# Reading an antibody interface, side chain by side chain

The target is a nucleotidyltransferase domain-containing protein from Gammaproteobacteria, and the binder is an antibody Fv.

Target sequence: MDTQLQQISQWLATQPDIRLAVGFGSVAEGTAKPDSDIDIAVRAEQPLDAERKMALIEGIASLAGRTVDLVDLARIGEPLRGEVLRGQRLFGSDEDWAEQMLRHIYDNEDFVPYVRRLLAERRERWLR

Starting design: VH: QITLKESGPTLVKPTQTLTLTCTVSGFSVADRWIHWIRQPPGKALEWLGVIRTNGNKKYNAAFMSRLTITKDNSKNQVVLTMNNMDPVDTATYYCARNAYTSPVFHYWGQGTLVTVSS VL: DIQMTQSPSSLSASVGDRVTITCKASQDIGEFVAWYQQKPGKAPKLLIYDASKRATGVPDRFSGSGYGTDFTFTISSLQPEDIATYFCQQTLQFPFTFGQGTKLEIK

Co-folded model of the target and the binder:
């Protein structure tokens, strides 16, 4: 993990409203140039309002010393979700990660049958 | 009104297990993180750990081998368990809530002094 | 772990004086420092967060500054009710760590 991504991950993990954080784009792939943006996606307890999004951008930028592109996983669709999911999970539960993977699969019509099967299996366990 | 209150024994013998309960009102432990922080007499505060809204825990590595934090959302309580107590563990123990979007502690319990001695 | 080293350990000043306390982090922590006041027998009270932001209800005489490793907490005009121990906390990462405190007394 990139040293800047590691520091950003450690800080975001202290933010009580952030459940999942993902680094993506050139920094996460190890292809970043010195002037490249830091691409971070988050899933918060609630969709981010403008004030909270700006505060997160400012905090990440102060750690990275460069421009931040912050993505709210609650507010995006495809193809951007797919790009984020090819990135590096900084932290977050397997359940929160799986939620994003299921949304990705569901929004891709080629995978709809798999999503239906997974939901049916989970509903069956829950109803026991 | 938001309140937190620590309860449990105030005297513990060496090697015994300490159990403290943080009871909160004015908010739900299902919706906020709860931290345990202690202060040895005349010394700096020491952060022990946190239990998150989803039940995941983070412990200070210095205490991790003997520390357990659990919660009961229906009772609105968080429980600290610390095994193998030693006289150096004598301290005032606090539960605290951080702000919704910041890791600063602006709601604290009154604290409870736990003395560890024979 | 990030160590927070505070100075001075104690300080005696007169009412109306400007008081300055410093805190040094063992690594770059950006602006991620908070300052607390603790009166004897009481839980800490948050005064400053993110180096310079005043918590709600905190008087204007309390301020903070700094970035990186060196942080300053200031009381612009000391009042009698300010007798307390003051300490910093790094808020960058787990485990959260605290300065050892500065005991402030009035002459």
């Amino acid at each position: 993990m990139d040293t800047q991504l590691q520091q950003i991950s450690q800080w975001l993990a202290t933010q009580p409203d952030i459940r999942l954080a993902v680094g993506f784009g050139s920094v996460a792939e190890g292809t970043a140039k010195p002037d490249s943006d830091i691409d971070i996606a988050v899933r918060a307890e609630q969709p981010l309002d403008a004030e909270r999004k700006m505060a997160l951008i400012e905090g990440i930028a102060s750690l990275a010393g460069r421009t931040v592109d912050l993505v709210d996983l609650a507010r995006i669709g495809e193809p951007l979700r797919g790009e984020v999911l090819r990135g590096q999970r900084l932290f977050g539960s397997d359940e929160d990660w799986a939620e994003q993977m299921l949304r990705h699969i569901y929004d891709n019509e080629d995978f709809v049958p798999y999503v239906r099967r997974l939901l049916a299996e989970r509903r069956e366990r829950w109803l026991r | 009104q938001i309140t937190l209150k620590e309860s449990g024994p105030t005297l513990v013998k060496p090697t015994q297990t300490l159990t403290l309960t943080c009871t909160v009102s004015g908010f739900s432990v299902a919706d906020r993180w709860i931290h345990w922080i202690r202060q040895p007499p005349g010394k700096a505060l020491e952060w022990l750990g946190v239990i998150r809204t989803n039940g995941n825990k983070k412990y200070n590595a210095a205490f991790m081998s003997r520390l357990t934090i659990t919660k009961d959302n229906s009772k609105n309580q968080v429980v600290l368990t610390m095994n193998n107590m030693d006289p150096v563990d004598t301290a005032t123990y606090y539960c605290a809530r951080n702000a919704y979007t910041s890791p600063v502690f602006h709601y604290w319990g009154q604290g409870t002094l736990v003395t560890v001695s024979s | 772990d990030i160590q927070m080293t505070q100075s001075p350990s104690s300080l005696s000043a007169s009412v109306g004086d400007r008081v300055t306390i410093t805190c040094k982090a063992s690594q770059d922590i950006g602006e991620f420092v908070a300052w607390y006041q603790q009166k004897p027998g009481k839980a800490p009270k948050l005064l400053i967060y993110d180096a310079s932001k005043r918590a709600t209800g905190v008087p204007d005489r309390f301020s903070g500054s700094g970035y990186g490793t060196d942080f300053t907490f200031t009381i612009s005009s000391l009042q009698p009710e300010d007798i307390a121990t003051y300490f910093c906390q790094q808020t960058l990462q787990f485990p959260f760590t605290f300065g050892q405190g500065t005991k402030l007394e009035i002459k």

The site includes a target helix bearing Q10, W11 and T14, the following loop of Q15, P16 and D17, and a helical stretch bearing R52, S62 and L63. Numbering runs sequentially along each chain, without an antibody scheme. All structures and outcomes here are computed predictions, unverified by experiment. Each design makes one swap in the incumbent, the best design so far.

## CDR-L1 and CDR-H1

Q: Can you tell me whether light-chain E31H improves or worsens binding?

A: Neither; the prediction is about neutral, and the incumbent stays. In CDR-L1, glutamate hydrogen-bonds to target S62, whereas histidine packs against it. One kind of contact seems to substitute for the other.

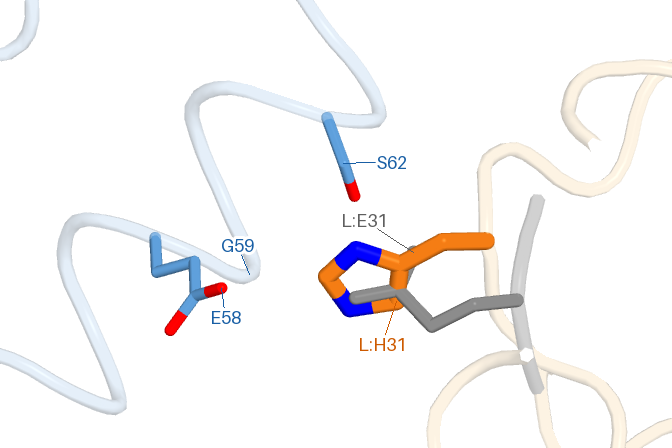
Light-chain E31H, old side chain in gray and new in orange, with target E58, G59 and S62 in blue. Here and below, any dashes link polar atoms that lie close in one sampled model; the description keeps to bonds found in a majority of the models.

Q: In which direction does heavy-chain W33F push binding?

A: Downward, as modelled, so tryptophan stays. Its double ring in CDR-H1 covers target T14, Q15 and P16, while phenylalanine reaches only P16. The lost coverage probably outweighs a new contact between light-chain L92 and target Q7.

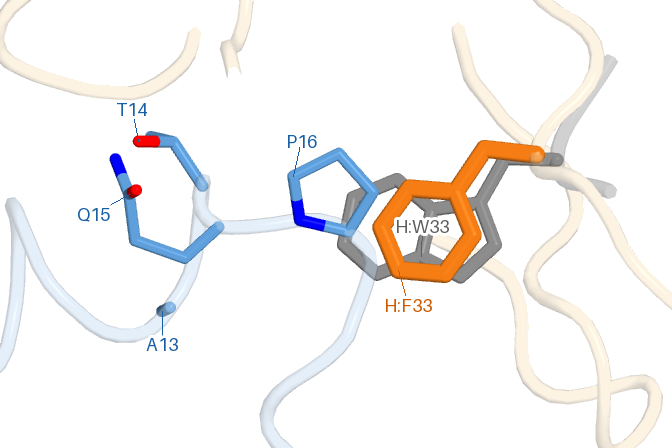
Heavy-chain W33F with target A13, T14, Q15 and P16.

## CDR-H3 beside the target loop

Q: Where does the heavy-chain N98G design land relative to the incumbent?

A: Above it in the prediction, and it becomes the incumbent. Asparagine rests against target P16; glycine makes no lasting contact. Elsewhere, light-chain L92 picks up target Q7, and light-chain E31 loses its hydrogen bond to target S62. Removing a side chain may let the loop settle more comfortably, though the contacts alone do not explain the gain.

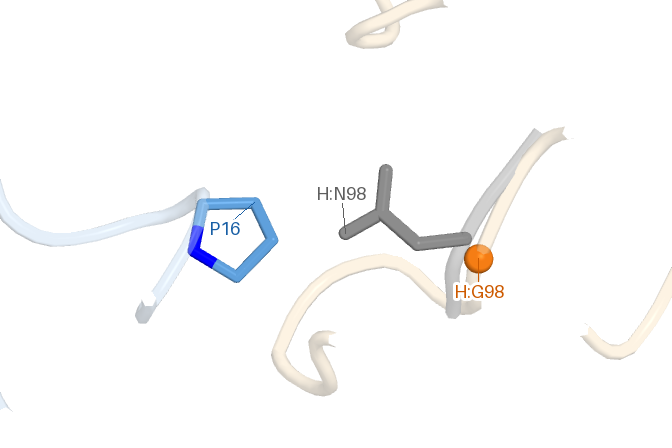
Heavy-chain N98G with target P16.

Q: Does heavy-chain A99T improve or worsen binding?

A: It improves predicted binding and is carried forward. Alanine and threonine both merely graze target P16, so contacts offer no explanation. Threonine's branched side chain might help shape the loop.

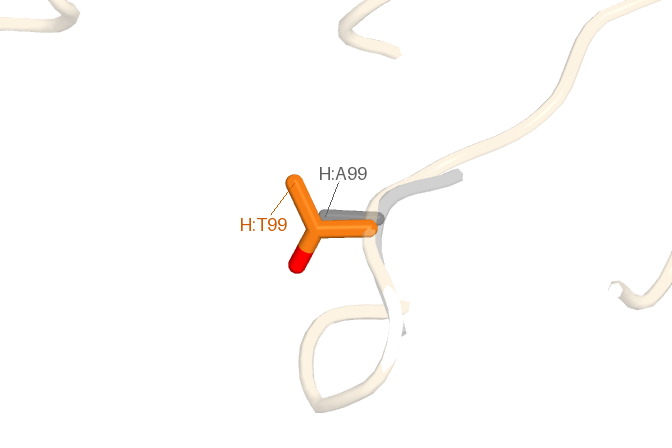
Heavy-chain A99T, with no target residue near enough to draw.

## The light chain against the helices

Q: Which way does light-chain F94N push binding?

A: Sharply downward in the prediction, so phenylalanine stays. Its ring in CDR-L3 lies against target T14; with asparagine, the antibody cannot be placed reliably on the target. A small polar amide presumably cannot replace the ring's broad, nonpolar support.

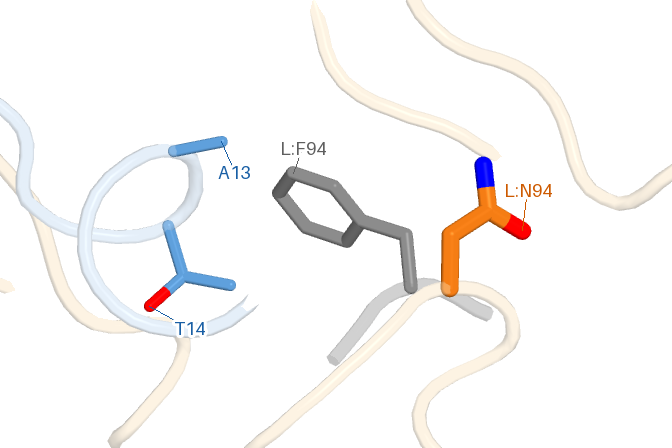
Light-chain F94N, overlaid on the earlier design's pose, with target A13 and T14.

Q: Where does light-chain E31I stand against the incumbent?

A: Above it, as computed, and the swap is kept. The glutamate, having lost its hydrogen bond, sits near the similarly negative target E58. Isoleucine packs against target S62 instead. Relief of repulsion plausibly helps, but histidine also removes the charge and brings no gain in the starting design, so nonpolar fit or the changed background may matter too.

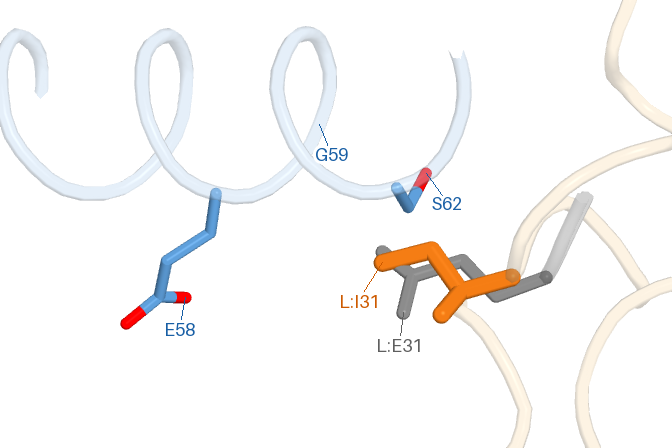
Light-chain E31I with target E58, G59 and S62.

Q: Can you tell me whether light-chain T91A helps or hurts?

A: Neither; it is predicted to be neutral, and threonine remains. Both side chains only brush target W11 and T14 from CDR-L3, so little seems at stake locally. Heavy-chain P103 gains contact with target P16, while heavy-chain T101 loses a backbone hydrogen bond to target R52.

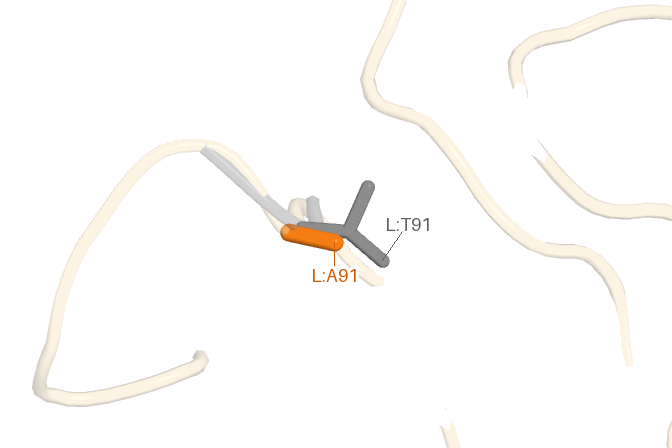
Light-chain T91A, with no target residue close enough to show.

Q: In which direction does light-chain F32H move binding?

A: Nowhere; predicted binding stays put, as does the incumbent. Histidine preserves this CDR-L1 ring's packing against target W11, G59 and L63, adding hydrogen bonds to W11, S62 and the G59 backbone. Light-chain I31 also reaches target E58. The new bonds may only repay the cost of taking a polar ring out of water.

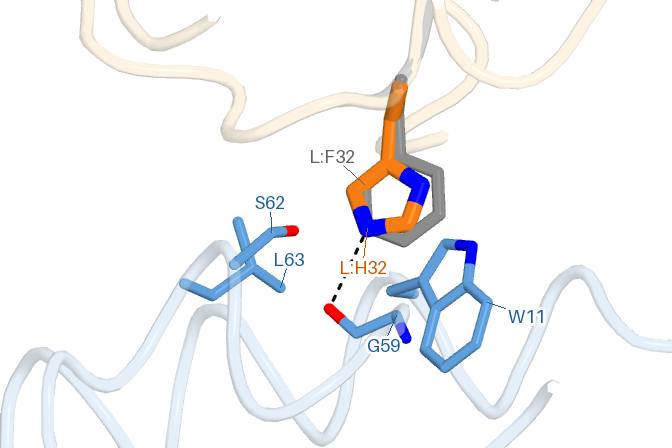
Light-chain F32H with target W11, G59, S62 and L63.

## Around target D17 and Q7

Q: Where does heavy-chain Y100M land relative to the incumbent?

A: On par in the prediction, so it is not adopted. The CDR-H3 tyrosine leans on target D17, while methionine just skims P16 and D17. The ring's contact apparently contributes little.

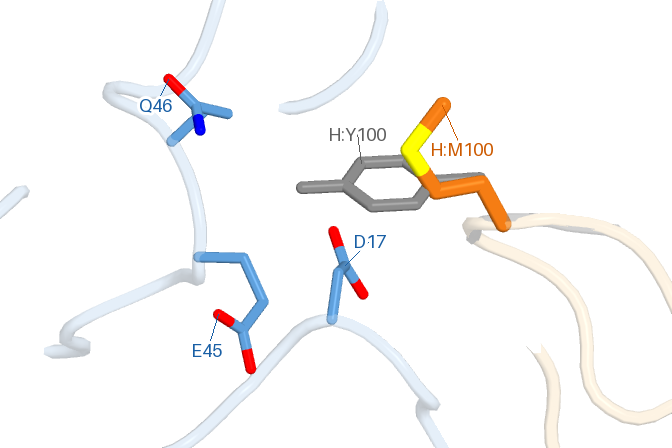
Heavy-chain Y100M with target D17, E45 and Q46.

Q: Does light-chain L92F strengthen or weaken binding?

A: Neither, as modelled, and leucine stays. Either residue in CDR-L3 packs against target Q7, W11 and L63, so the extra bulk finds no new partner. Light-chain I31 gains contact with target E58, but light-chain D28 loses its backbone hydrogen bond to target Q7.

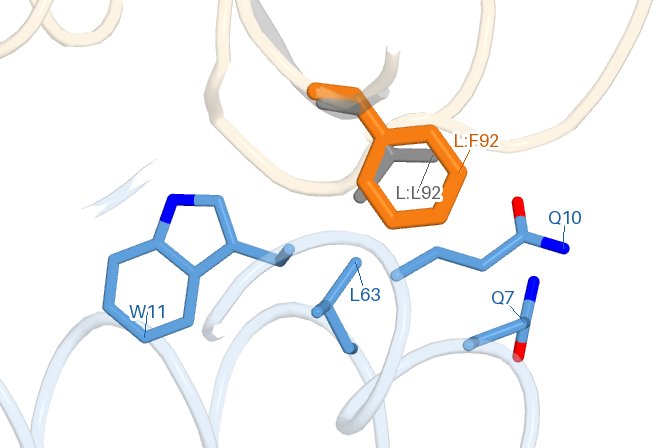
Light-chain L92F with target Q7, Q10, W11 and L63.

Q: Which way does light-chain D28S push binding?

A: Neither way in the prediction, so aspartate remains. This CDR-L1 position hydrogen-bonds to target Q7 through its backbone before and after, which probably explains why the swap matters so little. Light-chain I31 again picks up target E58.

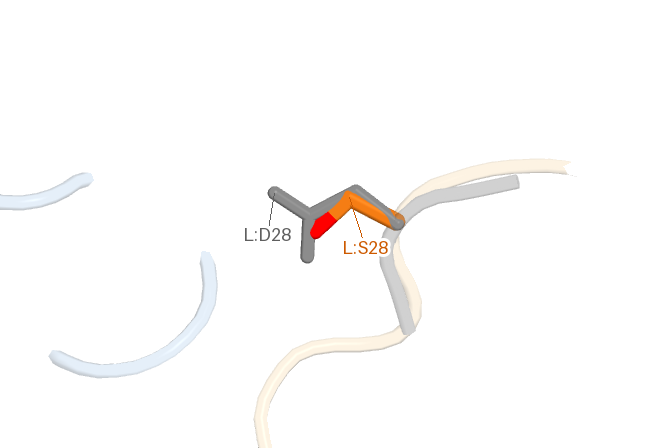
Light-chain D28S, with no target residue within drawing range.

Q: Where does the heavy-chain Y100S design rank?

A: Its predicted binding is level with the incumbent, which holds. Serine gives up tyrosine's packing on target D17 and scarcely reaches P16 or D17. Together with methionine, it suggests this position does not need a ring.

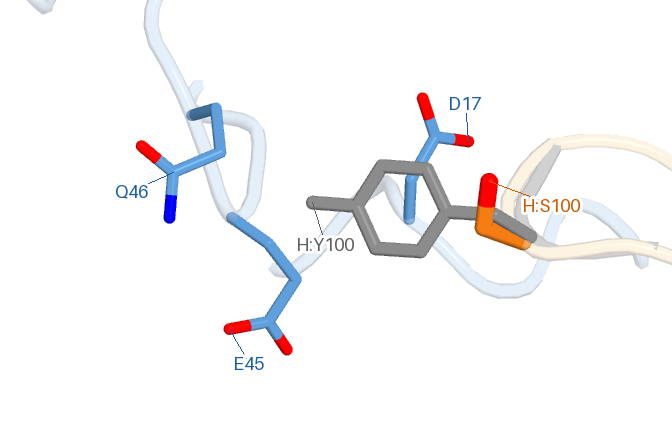
Heavy-chain Y100S with target D17, E45 and Q46.

Q: Can you tell me whether light-chain L92N improves or worsens binding?

A: Neither is expected, and leucine stays. Its packing against target Q7, W11 and L63 gives way to a hydrogen bond with Q7 and a backbone-to-backbone bond with W11. Heavy-chain P103 also gains target P16. Polar contacts may compensate for the lost packing.

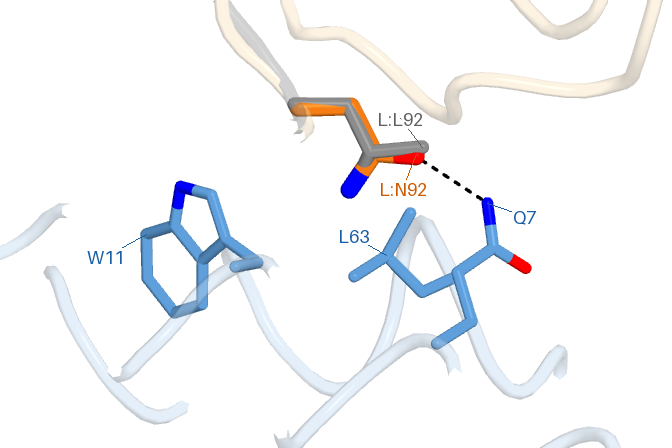
Light-chain L92N with target Q7, W11 and L63.

## CDR-L1 beside target E58 and S62

Q: In which direction does light-chain I31R push binding?

A: Downward in the prediction, so isoleucine is retained. Arginine trades packing on target S62 for packing on E58, with no salt bridge despite their opposite charges. Confining a long, charged side chain may cost more than that contact returns.

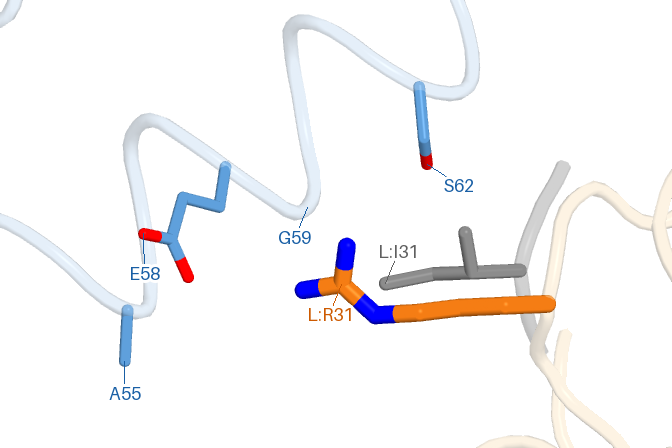
Light-chain I31R with target A55, E58, G59 and S62.

## CDR-H3 and CDR-L3

Q: Where does heavy-chain S102N land against the incumbent?

A: About level, as computed, and serine remains. Both small polar residues in CDR-H3 make only glancing contact with target P16. Neighbouring heavy-chain P103 gains packing on that proline without evident benefit.

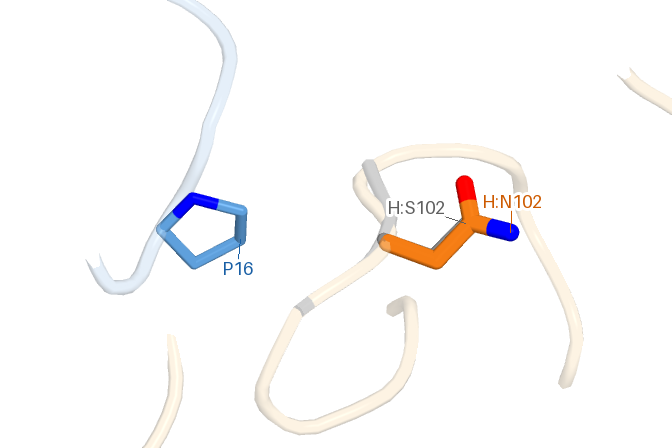
Heavy-chain S102N with target P16.

Q: Does heavy-chain S102W improve or worsen binding?

A: It worsens predicted binding and is dropped. Tryptophan, like serine, hardly meets target P16, although heavy-chain P103 gains target Q15. The contacts leave the decline unexplained; since asparagine is tolerated, the much larger ring may crowd the loop.

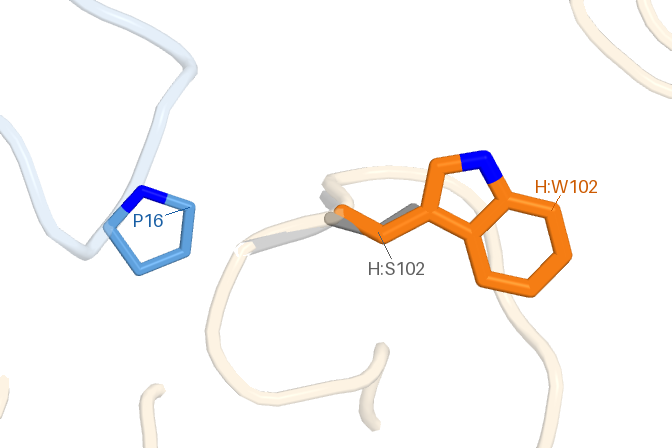
Heavy-chain S102W with target P16.

Q: Which way does light-chain Q93N move binding?

A: Nowhere appreciable in the prediction, so glutamine stays. The shorter amide in CDR-L3 still packs against target Q10 and adds a hydrogen bond to it, while light-chain I31 gains target E58. The new bond may simply replace one with water.

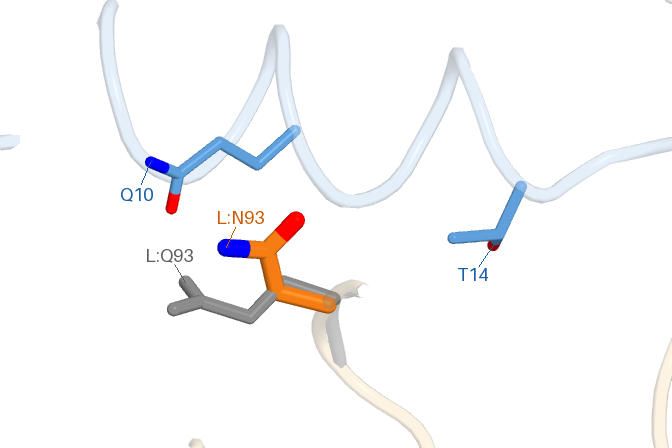
Light-chain Q93N with target Q10 and T14.

## The whole interface

The best design of the series carries heavy-chain N98G and A99T with light-chain E31I. Its predicted binding is far better than the starting design's, and its interface is modelled with confidence.

Final design: VH: QITLKESGPTLVKPTQTLTLTCTVSGFSVADRWIHWIRQPPGKALEWLGVIRTNGNKKYNAAFMSRLTITKDNSKNQVVLTMNNMDPVDTATYYCARGTYTSPVFHYWGQGTLVTVSS VL: DIQMTQSPSSLSASVGDRVTITCKASQDIGIFVAWYQQKPGKAPKLLIYDASKRATGVPDRFSGSGYGTDFTFTISSLQPEDIATYFCQQTLQFPFTFGQGTKLEIK

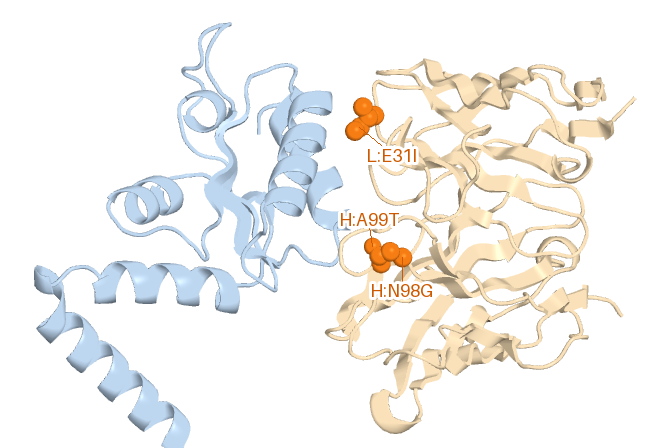
The final complex, target in pale blue and binder in pale orange, with side chains that differ from the start as orange spheres.

So what does this target want? The predictions favor aromatic packing around target T14 and the adjoining loop, carried by heavy-chain W33 and light-chain F94. In CDR-H3, they prefer glycine at 98 and threonine at 99, perhaps for loop shape. At light-chain 31, beside target E58 and S62, they prefer nonpolar isoleucine to glutamate or arginine. Against target W11 and L63, light-chain 32 accepts a phenylalanine or histidine ring, and light-chain 92 takes leucine, phenylalanine or asparagine.

Other modelled contacts go untested by any swap: light-chain K53 forms a salt bridge with target E58, light-chain Y67 hydrogen-bonds to the backbone of target S62, heavy-chain T101 engages target R52, and heavy-chain P103 and light-chain F96 pack against target T14.

The predictions argue against shrinking heavy-chain W33, replacing light-chain F94 with a small polar residue, or putting a bulky ring at heavy-chain 102. They also give no edge to extra hydrogen bonds at light-chain 32, 92 or 93.